Editing a nanobody against the ribosomal protein uS8m

The surface this nanobody covers is a patchwork of short strands, loops and the edges of helices. It belongs to the small ribosomal subunit protein uS8m from Pezizomycotina fungi. Every structure and every change in binding described here comes from prediction, with nothing measured.

Target: MSLVHLANTCSHLQNASRARLGLTSIPDTKFHLALMLALQNSGFISSVVRGGAEPPPSHKLLTHPTSSDPAHPIEPVTRHNISSRRLWLGLKYWNSEPVLEKMSLVSKPTRRIWMDTSGLTKLVLGKNSGYVKGLTRTGECMYVSTDRGILEARECVERKLGGMLICRVR

Starting nanobody: EVQLVESGGGVVQPGGSLRLSCVASRISIRYSDMAWYRQTPGNQRDWLATIFHNGETGYADSVKGRFTVSRDNAKNTVYLQMNSLRPEDTALYYCRDLNRDYWGQGTLVTVSS

Predicted complex (target, then binder):
Amino acid sequence: MSLVHLANTCSHLQNASRARLGLTSIPDTKFHLALMLALQNSGFISSVVRGGAEPPPSHKLLTHPTSSDPAHPIEPVTRHNISSRRLWLGLKYWNSEPVLEKMSLVSKPTRRIWMDTSGLTKLVLGKNSGYVKGLTRTGECMYVSTDRGILEARECVERKLGGMLICRVR
Amino acid sequence: EVQLVESGGGVVQPGGSLRLSCVASRISIRYSDMAWYRQTPGNQRDWLATIFHNGETGYADSVKGRFTVSRDNAKNTVYLQMNSLRPEDTALYYCRDLNRDYWGQGTLVTVSS
């Protein structure tokens, strides 16, 4: 679990959206892929494509990065390509404004925040749970690392799962 | 209008070195992933090197160990240091902003004895 790398990713995605970039990249890790797919499922980004240091051709931006590797438990990474492997992300805009407006960590390397279904239910209803502010903005999502992968808080409540709070996105 | 302007090309003997510069105007490259390509007549542009916004780099096998990409965000500039140049490195060299998909006009590098 690399919350330090995630903090960098959160800042980067927020800044790239503010700069109105159409395409950007982050390091290709198993954790990043799972989170970006969850963001795509929630509608914050348009595409997630695995690649190297060169951006993928336009036609490959329409394919899911998991089309050849969704079920593998261990991601194959070689020594010669580890630093050059990237996830290429398509950013979204509505009425000339970023769809991904803000992205911030909830858990930090030195302080991990865990919640059960009860605590997550409070957050989804807009109520504070512990020191975590509830989801009060329309469209705001919370992402949780669970035994079943990275899921949005509402799905966690529906499936009666708890886990570590990763980040909130609006 | 956004521009990427390459410079530093010229004629050099085999084994020599050149440093290319790419200066951006009207945008900040601070958050951009920047890359260098080259093109010989009648061929498609070949990717050479990328420097990501966070400073990580990647290189094509044909130039690894000889070329080094770097950036200076304060000067809004990306560099390509080319060492141990060979005649096959003769090409038009382009800078690209990968995130905005802008290309420069290119700078010519000729390696001949």

Residues are numbered sequentially along each chain, without an antibody numbering scheme. At the start, the binder's CDR1 meets target Asn15 and Ser25, its CDR2 meets His12, Ala53, Arg86 and Trp88, and its CDR3 meets Leu21, Leu23 and Pro55. Each trial edits the parent, meaning the best design so far, and is compared with it.

The first trial, N99D in CDR3, makes for a far worse predicted binder. The parent's Asn99 rests against target Leu21 and Leu23 and hydrogen-bonds to the Leu23 backbone, while the variant has no reliable pose. Aspartate keeps the shape but cannot donate a side-chain hydrogen bond, and its charge probably sits poorly among leucines.

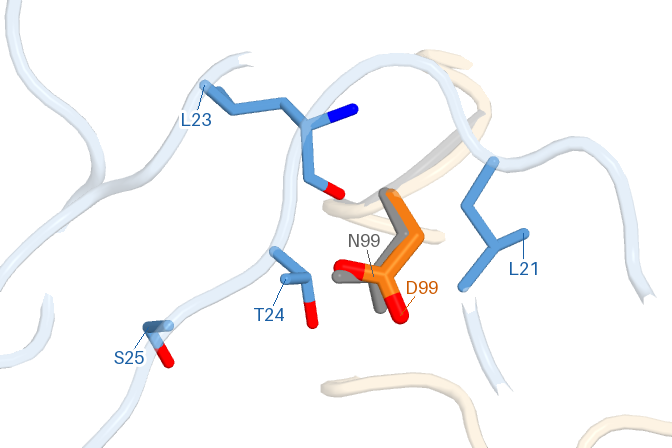
N99D laid onto the parent's pose near target Leu21 and Leu23, with the old side chain gray, the new one orange and target residues blue. Only one of the repeated predictions is pictured each time, with dashes for its possible hydrogen bonds; some don't hold up in repeat predictions, and the text doesn't count them.

T50W, in CDR2, is a large predicted step back from the parent. Binder Thr50 touches target Ala53 and hydrogen-bonds to its backbone. With tryptophan the model finds no convincing placement, perhaps because a bulky ring cannot reproduce that close polar contact.

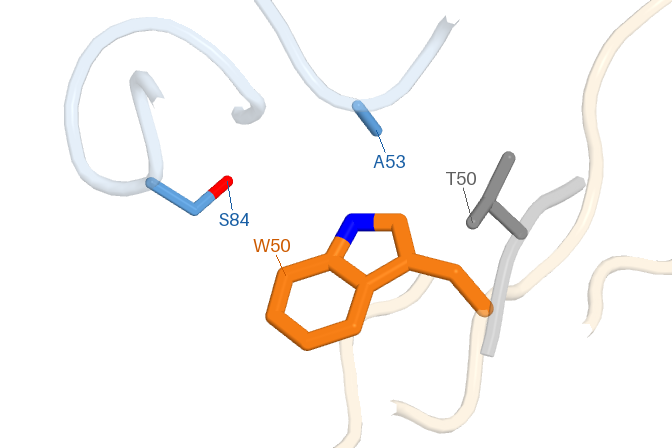
T50W near target Ala53 and Ser84.

When Y31R and D33F in CDR1 come together with R100L in CDR3, predicted binding gets worse. Binder Tyr31 lies against target Asn15, whereas Arg31 only grazes Leu21. Phe33 trades Asp33's hydrogen bond to target Ser25 for packing against Thr24, Ser25 and Trp88. Leu100 loses Arg100's hold on target Leu21 and finds no stable substitute. No single edit can be blamed.

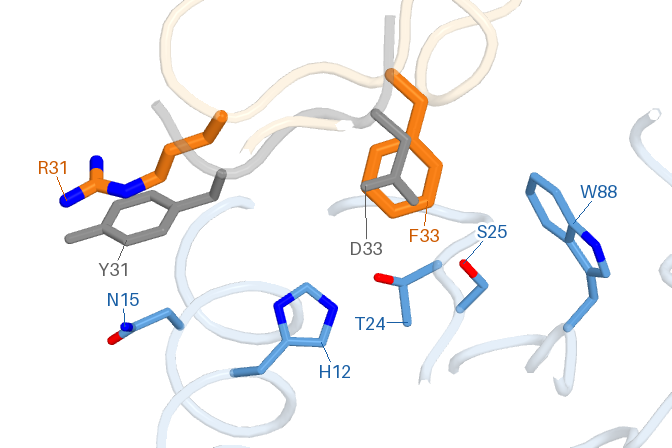
D33F and Y31R with target Asn15, Thr24, Ser25 and Trp88.

F52L, in CDR2, yields a much poorer binder in the prediction. The ring of binder Phe52 nestles against target Ala53, Arg86 and Trp88, and with leucine the pose becomes uncertain. Being hydrophobic appears insufficient here, where a broad, flat face can span these residues.

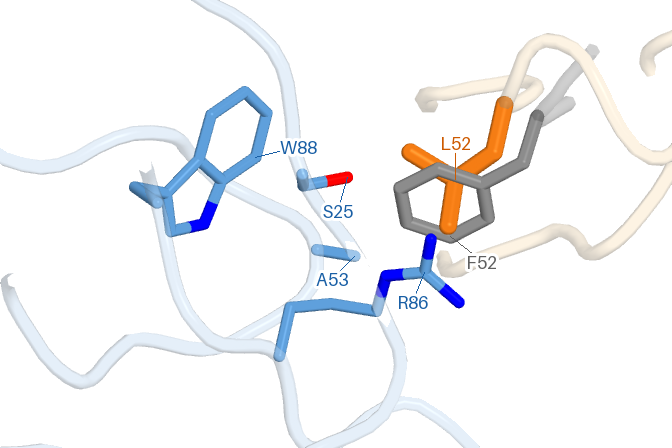
F52L among target Ser25, Ala53, Arg86 and Trp88.

T50Y is predicted to fall far behind the parent, with no dependable pose. Tyrosine has a hydroxyl, as threonine does, but carries it at the far end of a ring, presumably out of position for the backbone of target Ala53.

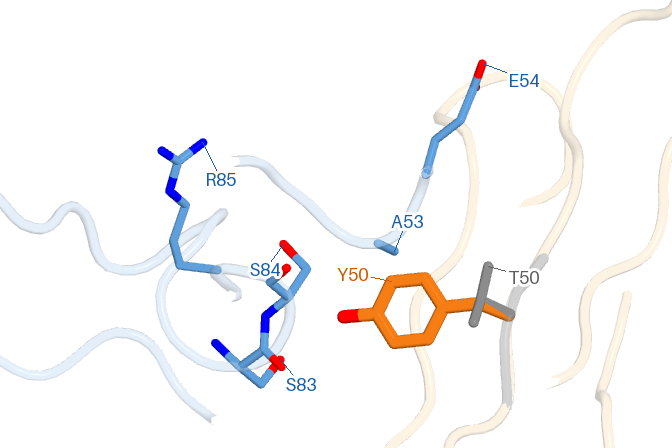
T50Y laid onto the parent's pose near target Ala53, Glu54 and Ser84.

With T50A, expected binding drops sharply, and again no trustworthy complex emerges. Alanine is too small to crowd anything, so bulk alone cannot explain the results at this position. The likelier common cause is loss of threonine's well-placed hydrogen bond to target Ala53.

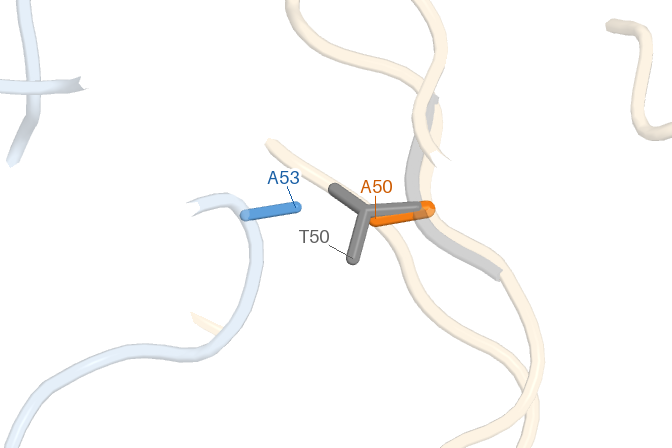
T50A laid onto the parent's pose beside target Ala53.

Combining D33N, N54W and N99I, across all three CDRs, makes for a far weaker predicted binder. In the parent, Asp33 hydrogen-bonds to target Ser25, Asn54 brushes Arg86, and Asn99 bonds to the Leu23 backbone. The variant cannot be placed with confidence, so the edits' separate effects are unknown.

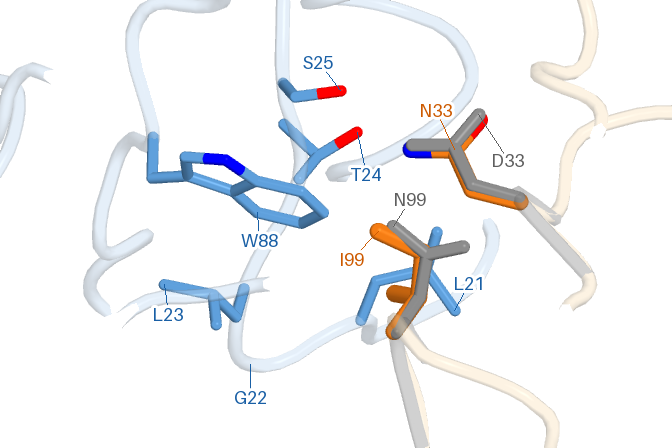
N99I and D33N laid onto the parent's pose near target Leu21, Leu23, Ser25 and Trp88.

N54D, in CDR2, is a large predicted improvement on the parent. Binder Asn54 only skims target Arg86, but Asp54 forms a salt bridge with it. The swap adds a negative charge with almost no change in shape, which likely pays here because a positive partner is within reach. This variant becomes the parent.

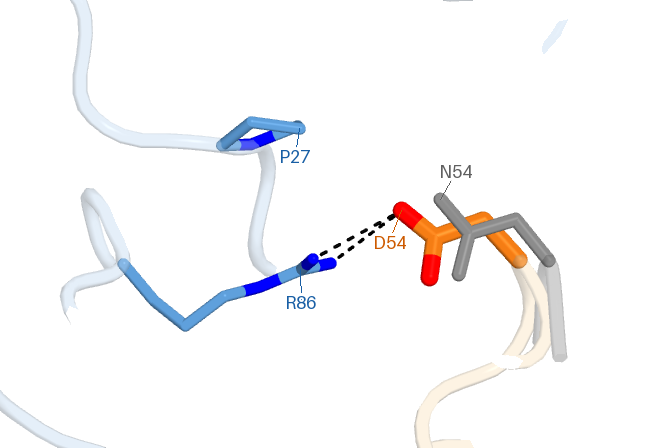
N54D with target Pro27 and Arg86.

As for D54W, modelled binding gets much worse. The binder's tryptophan spreads over target Ser25, Ile26, Pro27 and Arg86, but the salt bridge is gone. Touching more of the target apparently cannot make up for losing the matched charge.

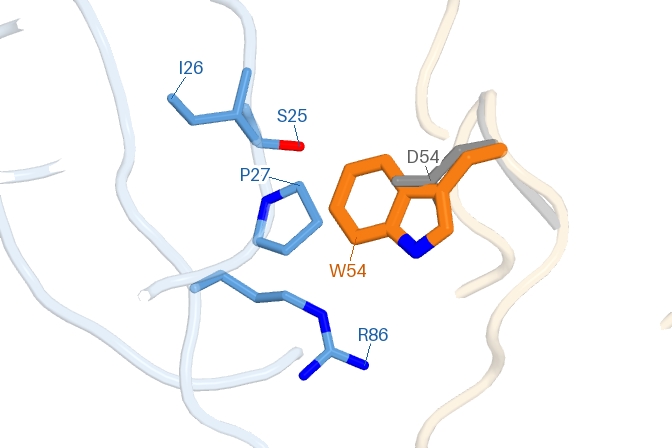
D54W against target Ser25, Ile26, Pro27 and Arg86.

N99Y gives a far poorer predicted binder. Tyr99 lies against target Leu21 and Thr24 and hydrogen-bonds to the side chain and backbone of Ser25, but it gives up Asn99's bond to the Leu23 backbone. This suggests that the original bond matters more than its replacements.

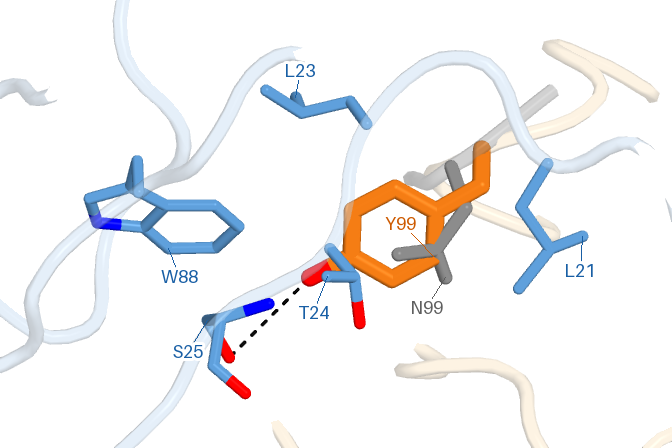
N99Y with target Leu21, Leu23, Thr24 and Ser25.

T50Q is a steep computed decline from the parent and leaves the binding pose unresolved. Glutamine can form hydrogen bonds, but it is longer and more flexible than threonine. The contact with the target's Ala53 backbone seems to need a polar group held close to the binder's main chain.

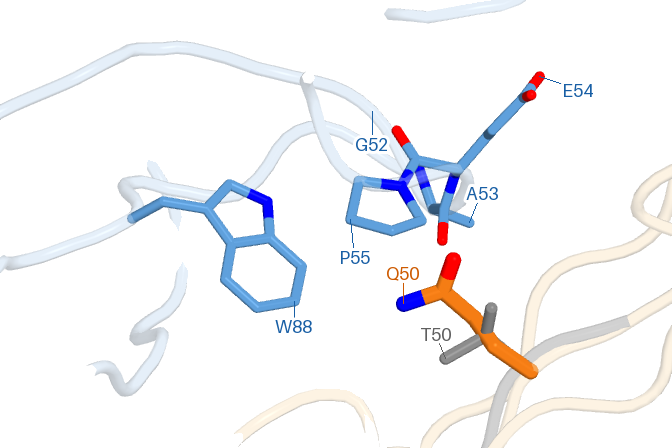
T50Q laid onto the parent's pose near target Ala53, Glu54 and Pro55.

With G58K, in CDR2, predicted binding gets better. Binder Gly58 has only faint contact with target Ala53 and Ser84, whereas Lys58 settles against Ala53, and binder Thr50 stops packing there. Lysine's long hydrocarbon stem may cover this spot better, though the contacts explain the gain only in part. The edit is carried forward alongside N54D.

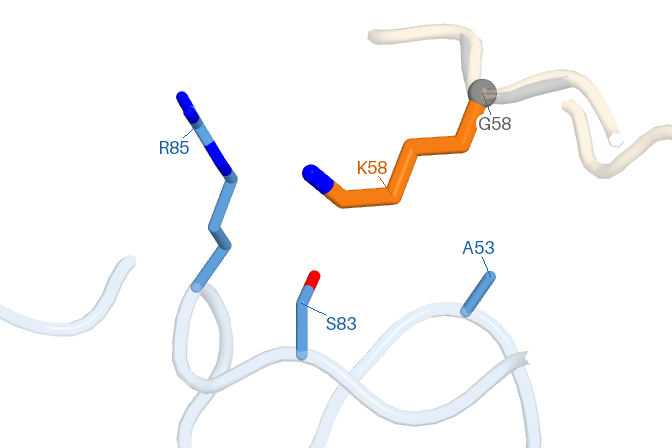
G58K near target Ala53, Ser83 and Arg85, with the old binder laid onto the new pose.

N99F makes for a much worse binder in the model. Phe99 touches target Leu21, Leu23, Thr24, Ser25 and Trp88 but lacks Asn99's hydrogen bond to the Leu23 backbone. Binder Asp33 and Phe52 also lose their packing against Trp88, so the ring seems to gain contacts at its neighbors' expense.

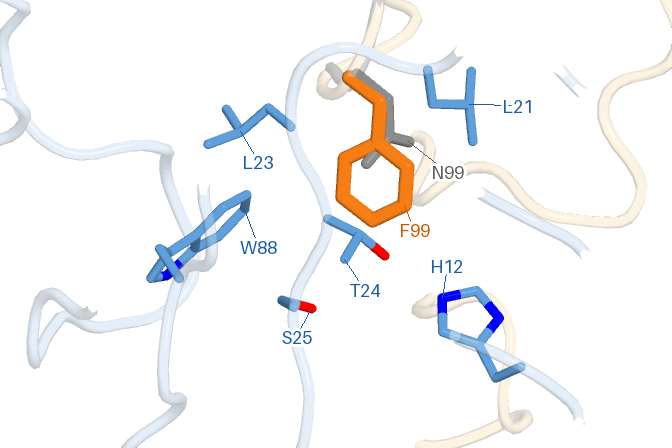
N99F among target Leu21, Leu23, Thr24, Ser25 and Trp88.

R100S, in CDR3, is predicted to be a major setback from the parent, with no credible pose. Binder Arg100 leans on target Leu21. Arginine offers a long stem for packing as well as a charged tip, and serine probably lacks the reach.

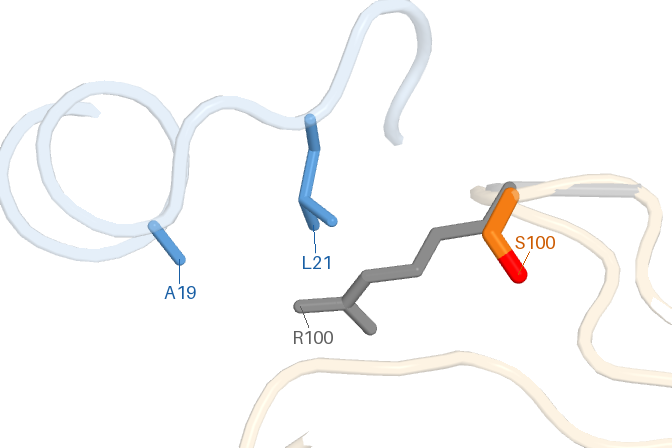
R100S laid onto the parent's pose near target Ala19 and Leu21.

When K58G, L98S and N99S are made together, predicted binding improves. Restoring Gly58 leaves only a light touch on target Ala53. In CDR3, Ser98 keeps Leu98's contact with target Pro55 but loses the one with Trp88. Ser99 retains Asn99's contact with Leu21 and its bond to the Leu23 backbone, and adds main-chain hydrogen bonds to target Gly22 and Leu23.

Elsewhere, binder Asp33 gains a hydrogen bond to the target's Ser25 backbone, and Arg100 gains one to the Ala19 backbone. Binder Tyr37 lets go of target Glu54, and binder Glu56 loses its salt bridge to Arg86. Smaller side chains may let CDR3 settle closer to the target's main chain, but no edit can be credited alone. The new parent carries N54D, L98S and N99S.

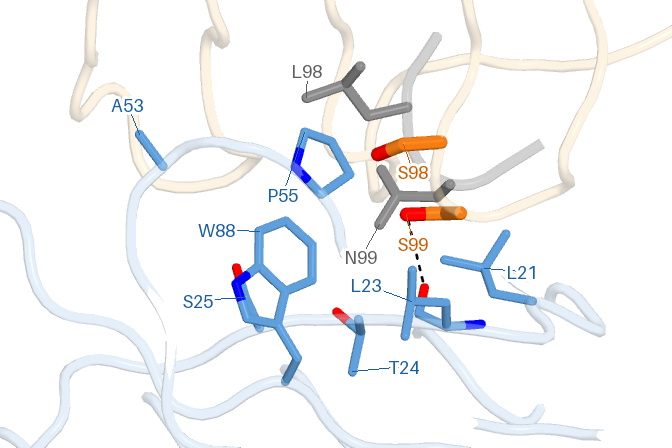
N99S and L98S with target Leu21, Leu23, Pro55 and Trp88.

D33E, in CDR1, leaves the binder essentially unchanged in the prediction. Like Asp33, Glu33 hydrogen-bonds to the side chain and backbone of target Ser25 and rests against Trp88. It also reaches Arg86 for a salt bridge, while binder His53 loses its bond to the Ser25 backbone. Gain and loss may cancel, and the parent keeps Asp33.

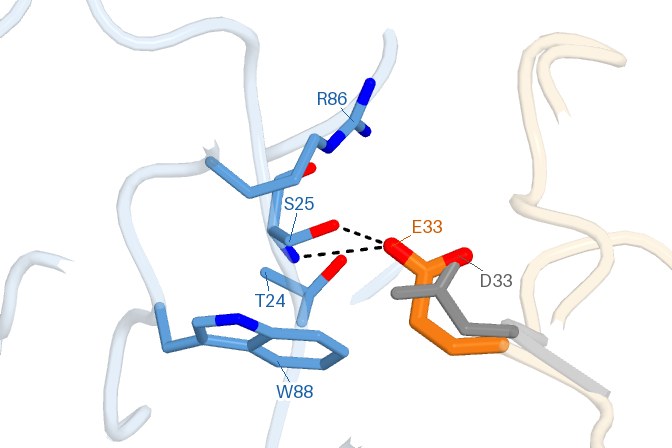
D33E with target Ser25, Arg86 and Trp88.

R100F ranks far below the parent in predicted binding, and its placement is uncertain. Binder Arg100 now both lies against target Leu21 and hydrogen-bonds to the Ala19 backbone. Phenylalanine supplies bulk but, like serine, presumably cannot match a long, flexible side chain with a polar tip.

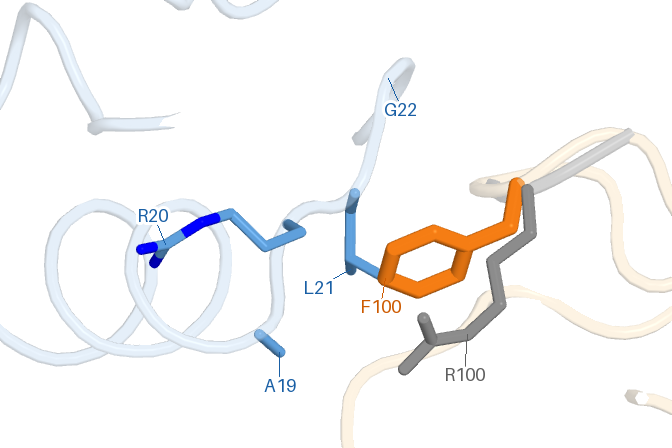
R100F laid onto the parent's pose near target Ala19, Arg20 and Leu21.

The best design overall carries N54D, L98S and N99S. It is predicted to bind far better than the starting nanobody, and its interface is modelled with confidence.

Final nanobody: EVQLVESGGGVVQPGGSLRLSCVASRISIRYSDMAWYRQTPGNQRDWLATIFHDGETGYADSVKGRFTVSRDNAKNTVYLQMNSLRPEDTALYYCRDSSRDYWGQGTLVTVSS

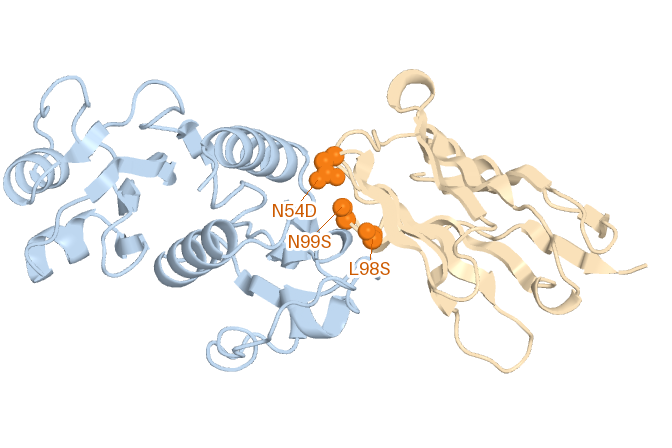
The final complex, with the target pale blue, the binder pale orange and side chains that differ from the start as orange spheres.

For this target, the predictions favor a closely fitted CDR2: threonine at binder position 50 for the target's Ala53 backbone, phenylalanine at 52 against Ala53, Arg86 and Trp88, and aspartate at 54 to pair with Arg86. At binder position 33, either acidic residue suits target Ser25. In CDR3, they favor a small, neutral, polar residue at 99 beside the target's Gly22 and Leu23 backbone, and arginine at 100 for Ala19 and Leu21. Serines at 98 and 99 are supported only as a set with Gly58, although lysine at 58 helps in the earlier parent. Binder Trp47, against target Ala53 to Pro55, and His53, against target His12, also support the modelled interface but are never varied.

The predictions argue against replacing binder Thr50 or Arg100, shrinking Phe52 to leucine, or putting a negative charge at 99. They also disfavor large rings at 54 and 99, which touch more of the target but sacrifice a well-placed salt bridge or backbone hydrogen bond.